# A minibinder against a copper(I)-binding protein

The target was a copper(I)-binding protein from Caulobacterales.

Target sequence: MNRFALAFAAALTFTAPAYAGDYRVGGIEIRHPWTRPARAGANGVGYLTLVNVGGKPVKLLMVQSPAARAVTVHQTSQEGGISSMRPVTGPLKIAPGASVAFAPGGYHLMLTGLTRAQAVGGKVPLTLVFDGGRRIRIELAVESGAPKAGAAPAAADPMADMHHDH

Starting binder: QLPVFEFIKGLNVDEIFVIAYLFAAKTFDVVNILEIEFKFNPKKGIIRAIYEDKKGKRRIKDLPEKEVMLDEENQ

In silico complex, binder last:
Amino acid sequence: MNRFALAFAAALTFTAPAYAGDYRVGGIEIRHPWTRPARAGANGVGYLTLVNVGGKPVKLLMVQSPAARAVTVHQTSQEGGISSMRPVTGPLKIAPGASVAFAPGGYHLMLTGLTRAQAVGGKVPLTLVFDGGRRIRIELAVESGAPKAGAAPAAADPMADMHHDH
Amino acid sequence: QLPVFEFIKGLNVDEIFVIAYLFAAKTFDVVNILEIEFKFNPKKGIIRAIYEDKKGKRRIKDLPEKEVMLDEENQ
């Protein structure tokens, strides 16, 4: 009667590896950059985690892509059964040792006017522009990431999915 | 909920907001968006834009759901 709890912990550790490669440049890590499929001429969303592993504050000033007419930062939130979205204006500040996660239902990139269709397995180039003249080129991996219809996604993402118990 | 299941099926909440946000920006001719807030009511599918007009005045408008969906179809 002393063995039931361990099985689930082992399964979680195996799902850590990411879809797209992480990026590490100049005291900044960018983890799991990804996006959903979209049609040409449509608009899209982008996700990633920014981590300041350096000793000084950094600011994300803007994001650019040759695959979109514009890329901007927005935040979705839910309160009282009502969902809302607002633009994030001004630089996004990341203190030393801190991170900012962009994930469905929270922060996200809005990609306006995609120049090409984005299919699973494809890539979307981005340039993240930080203060101090620092520019980091990355790719968003195009992943299905579709939510299950009518269900709130478990916070078990990034991706994982769980079995209901086996 | 929203009446266009075929066009928004499989979209996450952020993708739905992006559609409505860009429709509102076009519809109200907002060039420098400082803040647009959308509130979805899942039972009625009410889309509401809160924006700052060109004079800096805060406005609250409901978005016509049919026109939002037609604009998405034409993209």
């Amino acid at each position: 009667m002393n063995r039931f709890a361990l099985a689930f912990a082992a399964a979680l550790t195996f799902t850590a590896p990411a879809y797209a490669g992480d990026y590490r440049v100049g005291g900044i890590e960018i983890r799991h950059p990804w996006t959903r499929p979209a049609r040409a001429g449509a608009n899209g969303v982008g996700y990633l985690t920014l981590v300041n592993v350096g000793g000084k504050p950094v600011k994300l000033l803007m994001v650019q892509s040759p695959a979109a007419r514009a890329v901007t930062v927005h935040q979705t939130s839910q309160e009282g059964g009502i969902s809302s979205m607002r633009p994030v204006t001004g630089p996004l500040k990341i203190a030393p040792g801190a991170s900012v996660a962009f994930a469905p239902g929270g922060y996200h990139l809005m990609l306006t006017g995609l120049t090409r269709a984005q299919a699973v397995g494809g890539k979307v180039p981005l340039t993240l522009v930080f203060d101090g003249g620092r520019r980091i080129r990355i790719e968003l991996a195009v992943e299905s990431g579709a939510p299950k219809a009518g269900a709130a996604p478990a916070a078990a993402d990034p991706m994982a999915d769980m079995h209901h118990d086996h | 909920q929203l009446p266009v299941f075929e066009f928004i099926k499989g979209l996450n909440v952020d993708e739905i907001f992006v559609i409505a946000y860009l429709f509102a920006a076009k519809t109200f001719d907002v060039v420098n968006i400082l803040e647009i807030e959308f509130k979805f009511n899942p039972k009625k599918g009410i889309i509401r834009a809160i924006y700052e007009d060109k004079k800096g005045k805060r406005r609250i408008k409901d978005l016509p759901e049919k026109e939002v969906m037609l604009d998405e179809e034409n993209q």

All structures and outcomes here came from computed predictions, not from measurements of structure or affinity.

## The first helix and the approach to the strand

The first mutant combined F17V and F38W. F17, in the binder's first helix, lay against target T76, S83, S84 and M85, while F38, in its strand, only grazed target S83. The pair was predicted to be strongly deleterious, and no reliable complex was modelled. Valine may have covered too little of this patch, or tryptophan may have crowded it; the effects could not be separated.

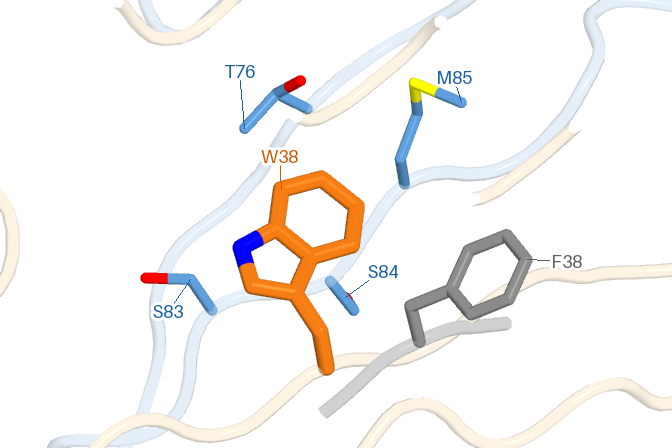
F38W laid onto the earlier pose near target T76, S83, S84 and M85, with the old side chain gray, the new one orange and target residues blue. Each close-up shows one of several predicted models, with close polar atoms joined by dashes; the text follows the consensus of the predictions, so the two can differ.

The edit I36V shortened a binder loop residue that lightly touched target M85. It was predicted to be neutral, and the starting design remained the running best. The binder shifted, and V36 made a backbone-to-backbone hydrogen bond with M85, a new contact that brought no evident advantage.

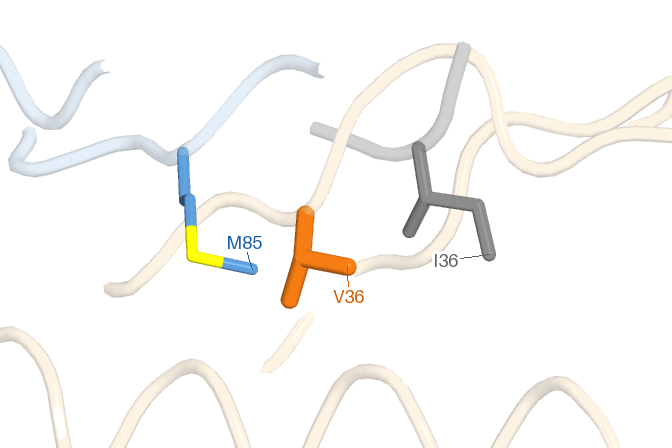
I36V beside target M85, with the old binder laid onto the new pose.

In the binder's first helix, Y21A removed a ring that rested on target H74, M85 and M110. This mutant was a far poorer predicted binder and was set aside. It had no dependable pose, which suggested that the starting arrangement relied on the tyrosine to cover the two methionines.

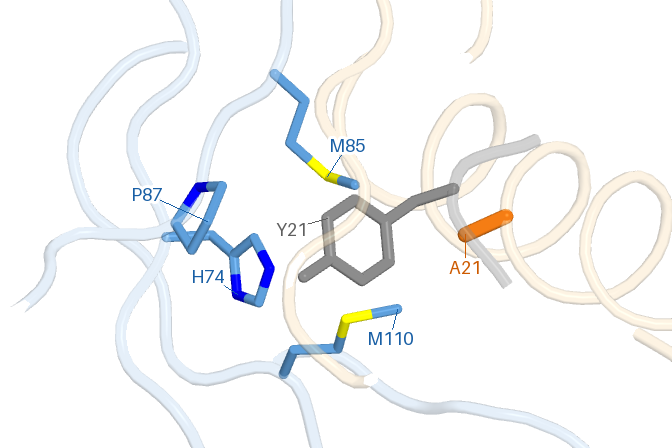
Y21A with target H74, M85, P87 and M110.

The next mutant carried E15W and I36A. Binder E15 lay against target R36 and V45 and formed a salt bridge with the arginine, while I36 brushed target M85. The mutant was far superior by the score and became the running best.

W15 kept both packing partners without the salt bridge, and A36 just reached target P87. In a shifted pose, binder F7 settled against target W34, P104 and P147. The hydrogen bonds from binder G10 and N12 to target R36 and Y47 were lost, as was the packing of binder V13 on target T76. The gain may have come from this repositioning, but neither edit could be credited alone.

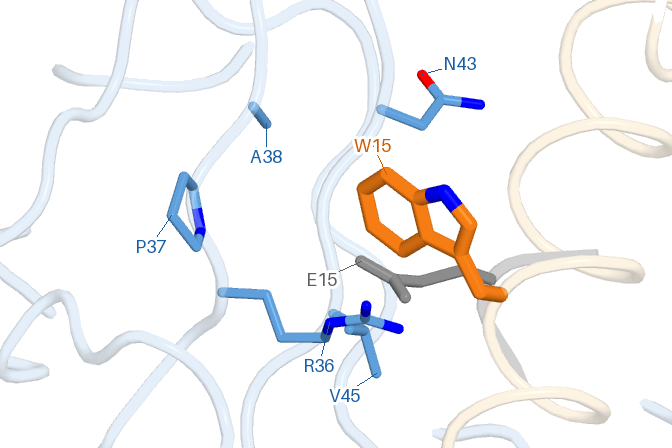
E15W with target R36, P37, A38, N43 and V45.

## The strand, the loops and the start of the helix

F40Y added a hydroxyl to a binder strand residue whose backbone was hydrogen-bonded to that of target S83. The edit was predicted to be beneficial and was carried forward. The backbone bond persisted, while binder I8 lost contact with target P147 and binder K39 no longer packed against target S84. These contacts did not explain the improvement.

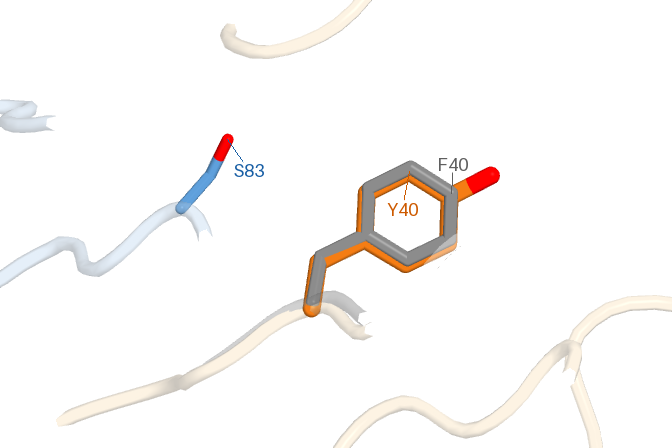
F40Y beside target S83.

Two binder loops were altered together by L11E and Q75Y. L11 sat among target W34, Y47, P104 and G145, with a backbone hydrogen bond to target R36, and Q75 leaned on target R39. The mutant was inferior by the score, so neither edit was kept.

E11 formed a salt bridge with R36 and still met W34 and P104, but no longer Y47 or G145. Y75 bonded to R39 backbone to backbone. Binder F7 lost its three packing partners, although binder F5 and I8 gained contacts. A carboxylate among largely nonpolar neighbours may have cost more in lost hydration than its salt bridge repaid, though Q75Y could also have contributed.

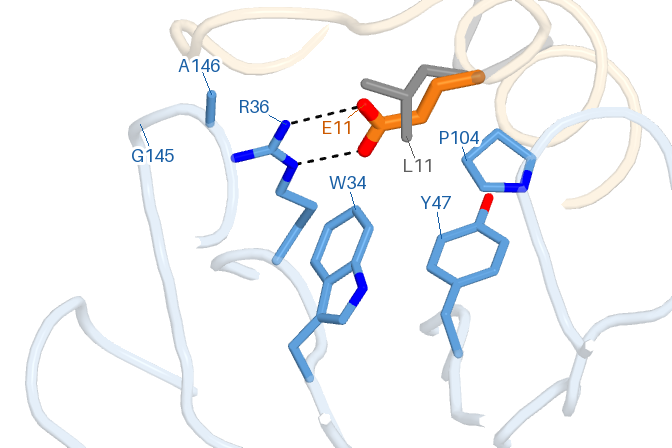
L11E among target W34, R36, Y47, P104, G145 and A146.

D14L put a nonpolar side chain of similar shape in place of an aspartate in the binder's first helix. D14 was hydrogen-bonded to target Y47, T76 and the backbone of G105, and touched P104. The edit was predicted to be severely deleterious and was dropped. No credible complex emerged, probably because a leucine side chain could satisfy none of those polar partners.

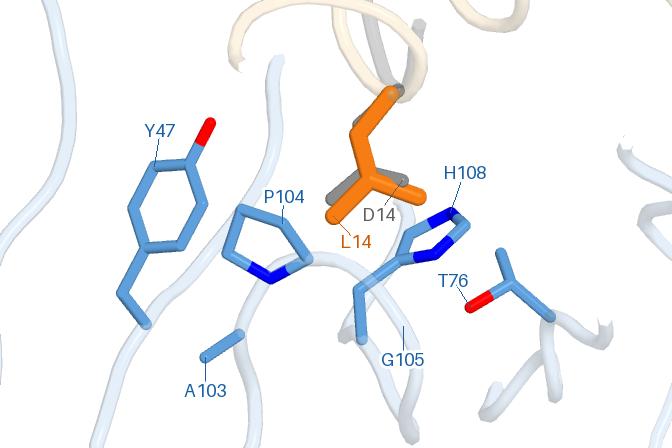
D14L with target Y47, T76, A103, P104, G105 and H108.

Another mutant joined K39L with P42L. Binder K39 made a hydrogen bond to target S84, close to the like charge of target R86, and binder P42 skimmed target G81. It was a much poorer predicted binder than the running best, which stood. The model could not place it reliably. Losing the hydrogen bond or the proline's restraint on the loop may have outweighed any relief of repulsion.

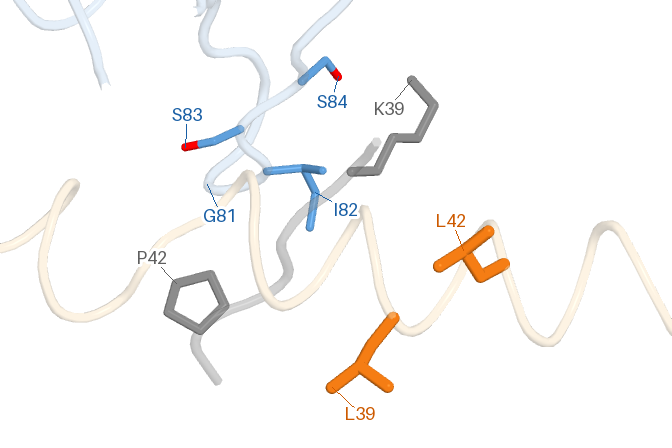
K39L and P42L laid onto the earlier pose, with target G81, I82, S83 and S84.

## The helix face and its neighbours

W15E and Y21A were then made together. In the running best, binder W15 contacted target R36 and V45, and Y21 now rested only on target M110. The combination was predicted to be beneficial and became the running best.

E15 regained its salt bridge with R36, while A21 made only glancing contact with target N43 and M110. The pose moved again: binder N12 bonded to target Y47, binder D14 met target H108, and the backbone of binder V18 bonded to N43. Binder F7 left target W34, P104 and P147. This sequence differed from the earlier Y21A mutant only by I36A and F40Y, so those edits apparently allowed an arrangement that did not need the ring at position 21.

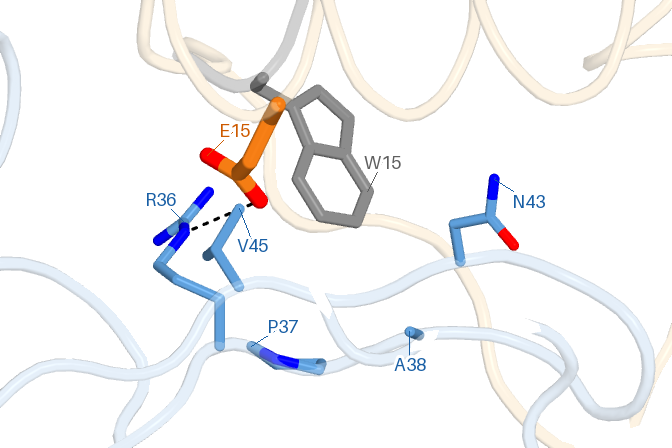
W15E with target R36, P37, A38, N43 and V45.

F7A and E37D each shortened a binder side chain. F7 by then lay on target A38 and R39, and E37 rested against target R86 in a salt bridge. The pair was predicted to be neutral and was not retained. A7 had no stable contact, whereas D37 preserved both the packing and the bridge. The ring therefore seemed dispensable, and either acid could reach the flexible arginine.

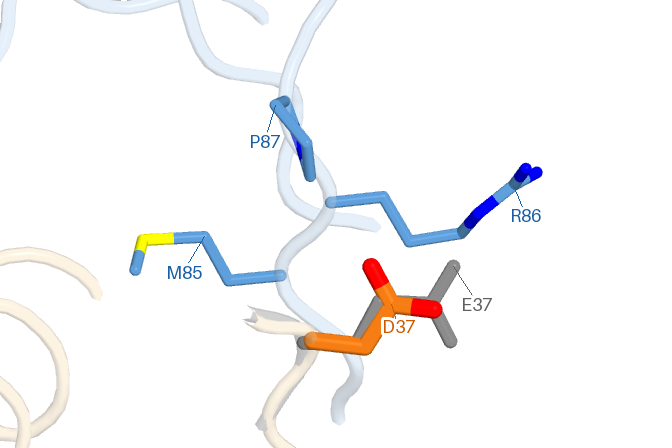
E37D with target M85, R86 and P87.

V13K and F38E introduced a charge in the binder's helix and another in its strand. V13 lightly touched target T76, Q78, S83 and G105, while F38 packed against target M85 and paired with its backbone. The mutant was far inferior by the score and was discarded. With no trustworthy pose, the cause was uncertain: glutamate was probably a poor neighbour for methionine, and lysine may have been hard to fit beside the helix.

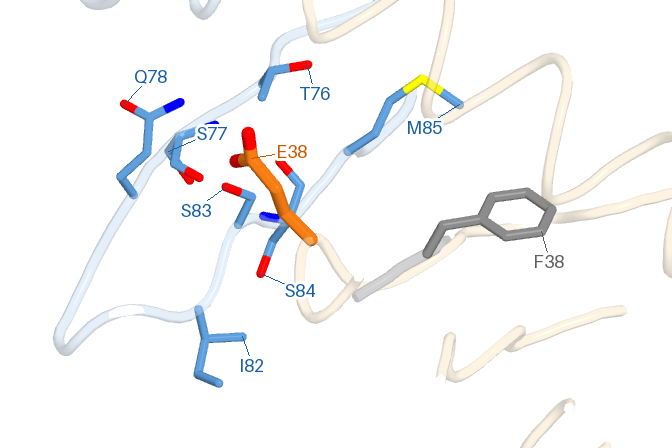
F38E laid onto the earlier pose, with target T76, Q78, I82, S83, S84 and M85.

E15D was paired with E35R. Binder E15 held the salt bridge to target R36 and contacted V45, while binder E35 only grazed target P87. These edits were predicted to be strongly deleterious, leaving the running best in place. No convincing complex was found. Aspartate may have been too short to serve R36 and V45, or the new arginine may have been repelled by target R86.

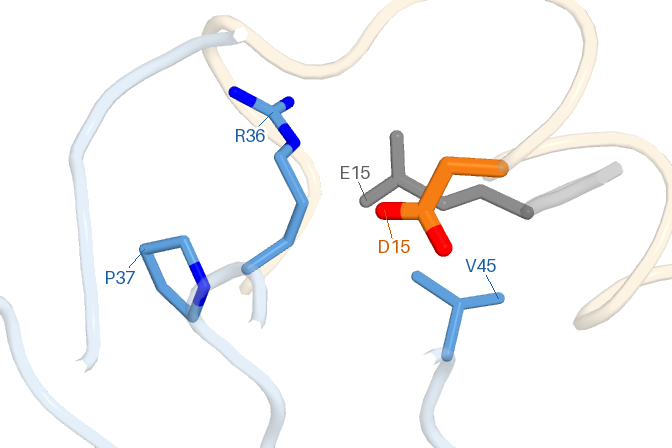
E15D laid onto the earlier pose, with target R36, P37 and V45.

## The loop before the strand and the second helix

E35Y placed an aromatic ring at the same binder loop position, where glutamate had brushed target P87. The mutant was equivalent by the score and was not adopted. Tyrosine touched the proline just as lightly, suggesting that the position neither needed a negative charge nor offered much surface for a ring.

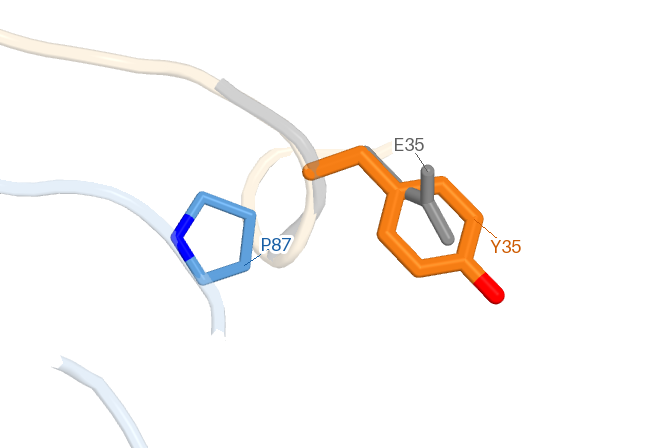
E35Y beside target P87.

In the binder's second helix, E73L replaced a residue with no persistent target contact. The edit was predicted to be neutral, and the running best was unchanged. Although the pose shifted, leucine found no lasting partner either, which probably explained the tolerance.

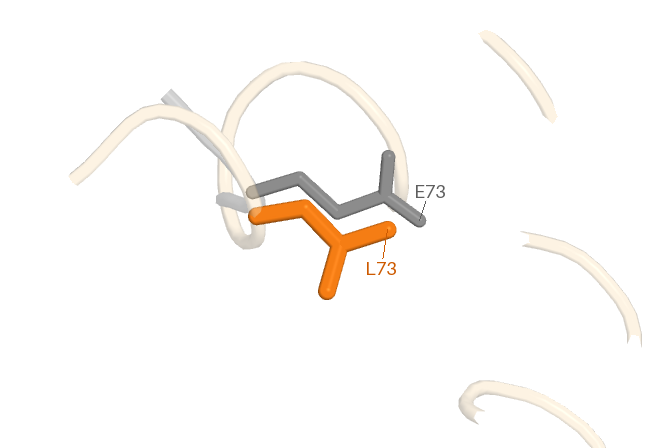
E73L, with no target residue close enough to be drawn.

## The first helix and the strand side by side

F17L was combined with N41W. Binder F17 spanned target T76, S83, S84 and M85, and binder N41 lay against target I82. The mutant was a comparable predicted binder and was not carried forward. In an adjusted pose, L17 retained only M85, W41 stayed on I82, and binder V18 gained contact with M85. Leucine may have preserved enough nonpolar cover where valine had not, although each came with a different second edit.

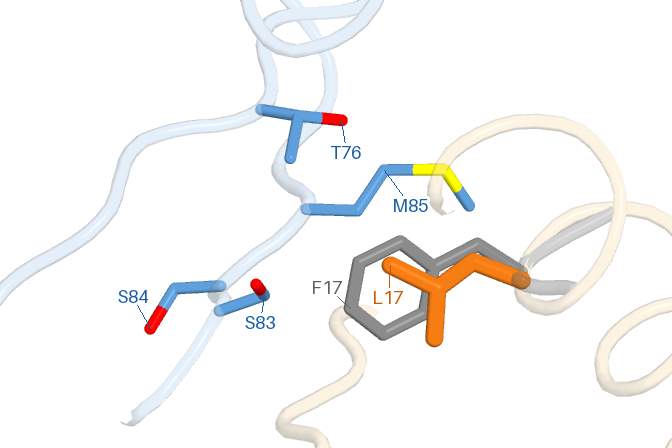
F17L with target T76, S83, S84 and M85.

D14W and K39Q changed two polar binder residues. D14 bonded to target Y47, T76 and G105 and lay against P104 and H108, while K39 bonded to target S84 near R86. This mutant was a far poorer predicted binder and was not kept. As with D14L, no reliable pose remained. Replacing the small hydrogen-bonding acid with a bulky ring was the likeliest cause, though K39Q was not tested separately.

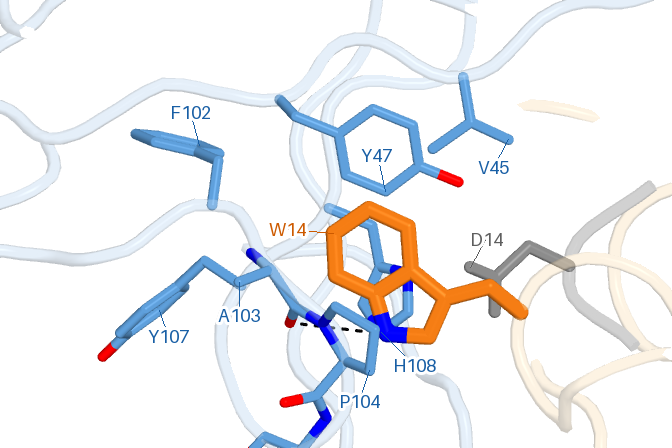
D14W with target V45, Y47, P104, G105, Y107 and H108.

V18I added one carbon to a binder helix residue that nestled against target N43, G44, V45 and M110, its backbone bonded to N43. The edit was predicted to be neutral, and valine was retained. Isoleucine reproduced all of these contacts, so the site appeared to accept the extra bulk without rewarding it.

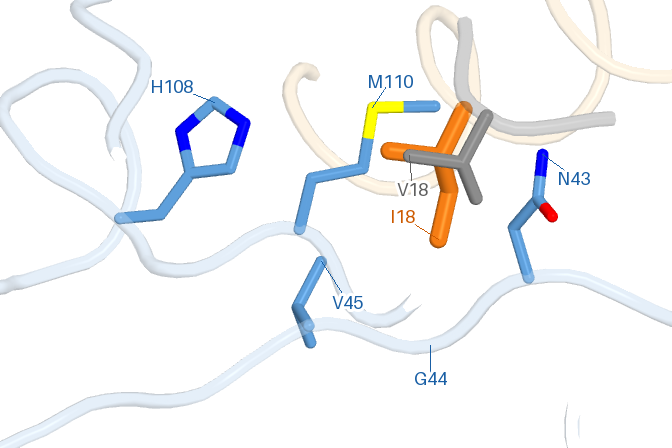
V18I with target N43, G44, V45, H108 and M110.

## The whole interface

The best design overall was the mutant produced by W15E and Y21A. It differed from the start by Y21A, I36A and F40Y, was a far better predicted binder, and had a confidently modelled interface.

Final binder: QLPVFEFIKGLNVDEIFVIAALFAAKTFDVVNILEAEFKYNPKKGIIRAIYEDKKGKRRIKDLPEKEVMLDEENQ

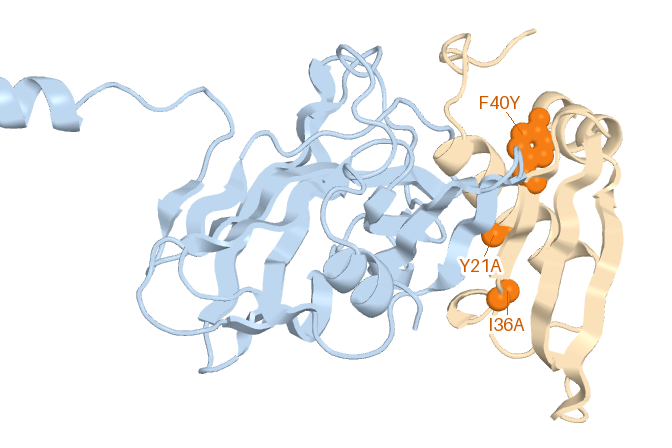
The whole final complex, with the target pale blue, the binder pale orange and side chains that differ from the start as orange spheres.

The predictions favored a binder that presented a helix and a strand together. On the helix, the clearest preference was for aspartate at position 14, hydrogen-bonded to target Y47, T76 and G105. Nonpolar side chains suited position 17 (phenylalanine or leucine, against target M85) and position 18 (valine or isoleucine, against target V45 and M110). Position 15 accepted glutamate or tryptophan, both long enough to lie against target R36 and V45. Alanine at position 21 was favored only in a design that also carried A36 and Y40.

Along the strand, the favored design paired the backbones of binder F38 and Y40 with target M85 and S83, with tyrosine preferred to phenylalanine at position 40. It also kept an acid at position 37 for target R86 and a lysine at position 39 for target S84. Binder positions 7, 35 and 73 each tolerated a substantial change without gain.

The predictions argued most directly against a hydrophobic residue at binder position 14, and against removing Y21 while it covered target H74, M85 and M110. With less certainty, because the edits came in pairs, they disfavored new charges at positions 11, 13 and 38, side chains as short as aspartate at 15 or valine at 17, and the joint loss of K39 and P42.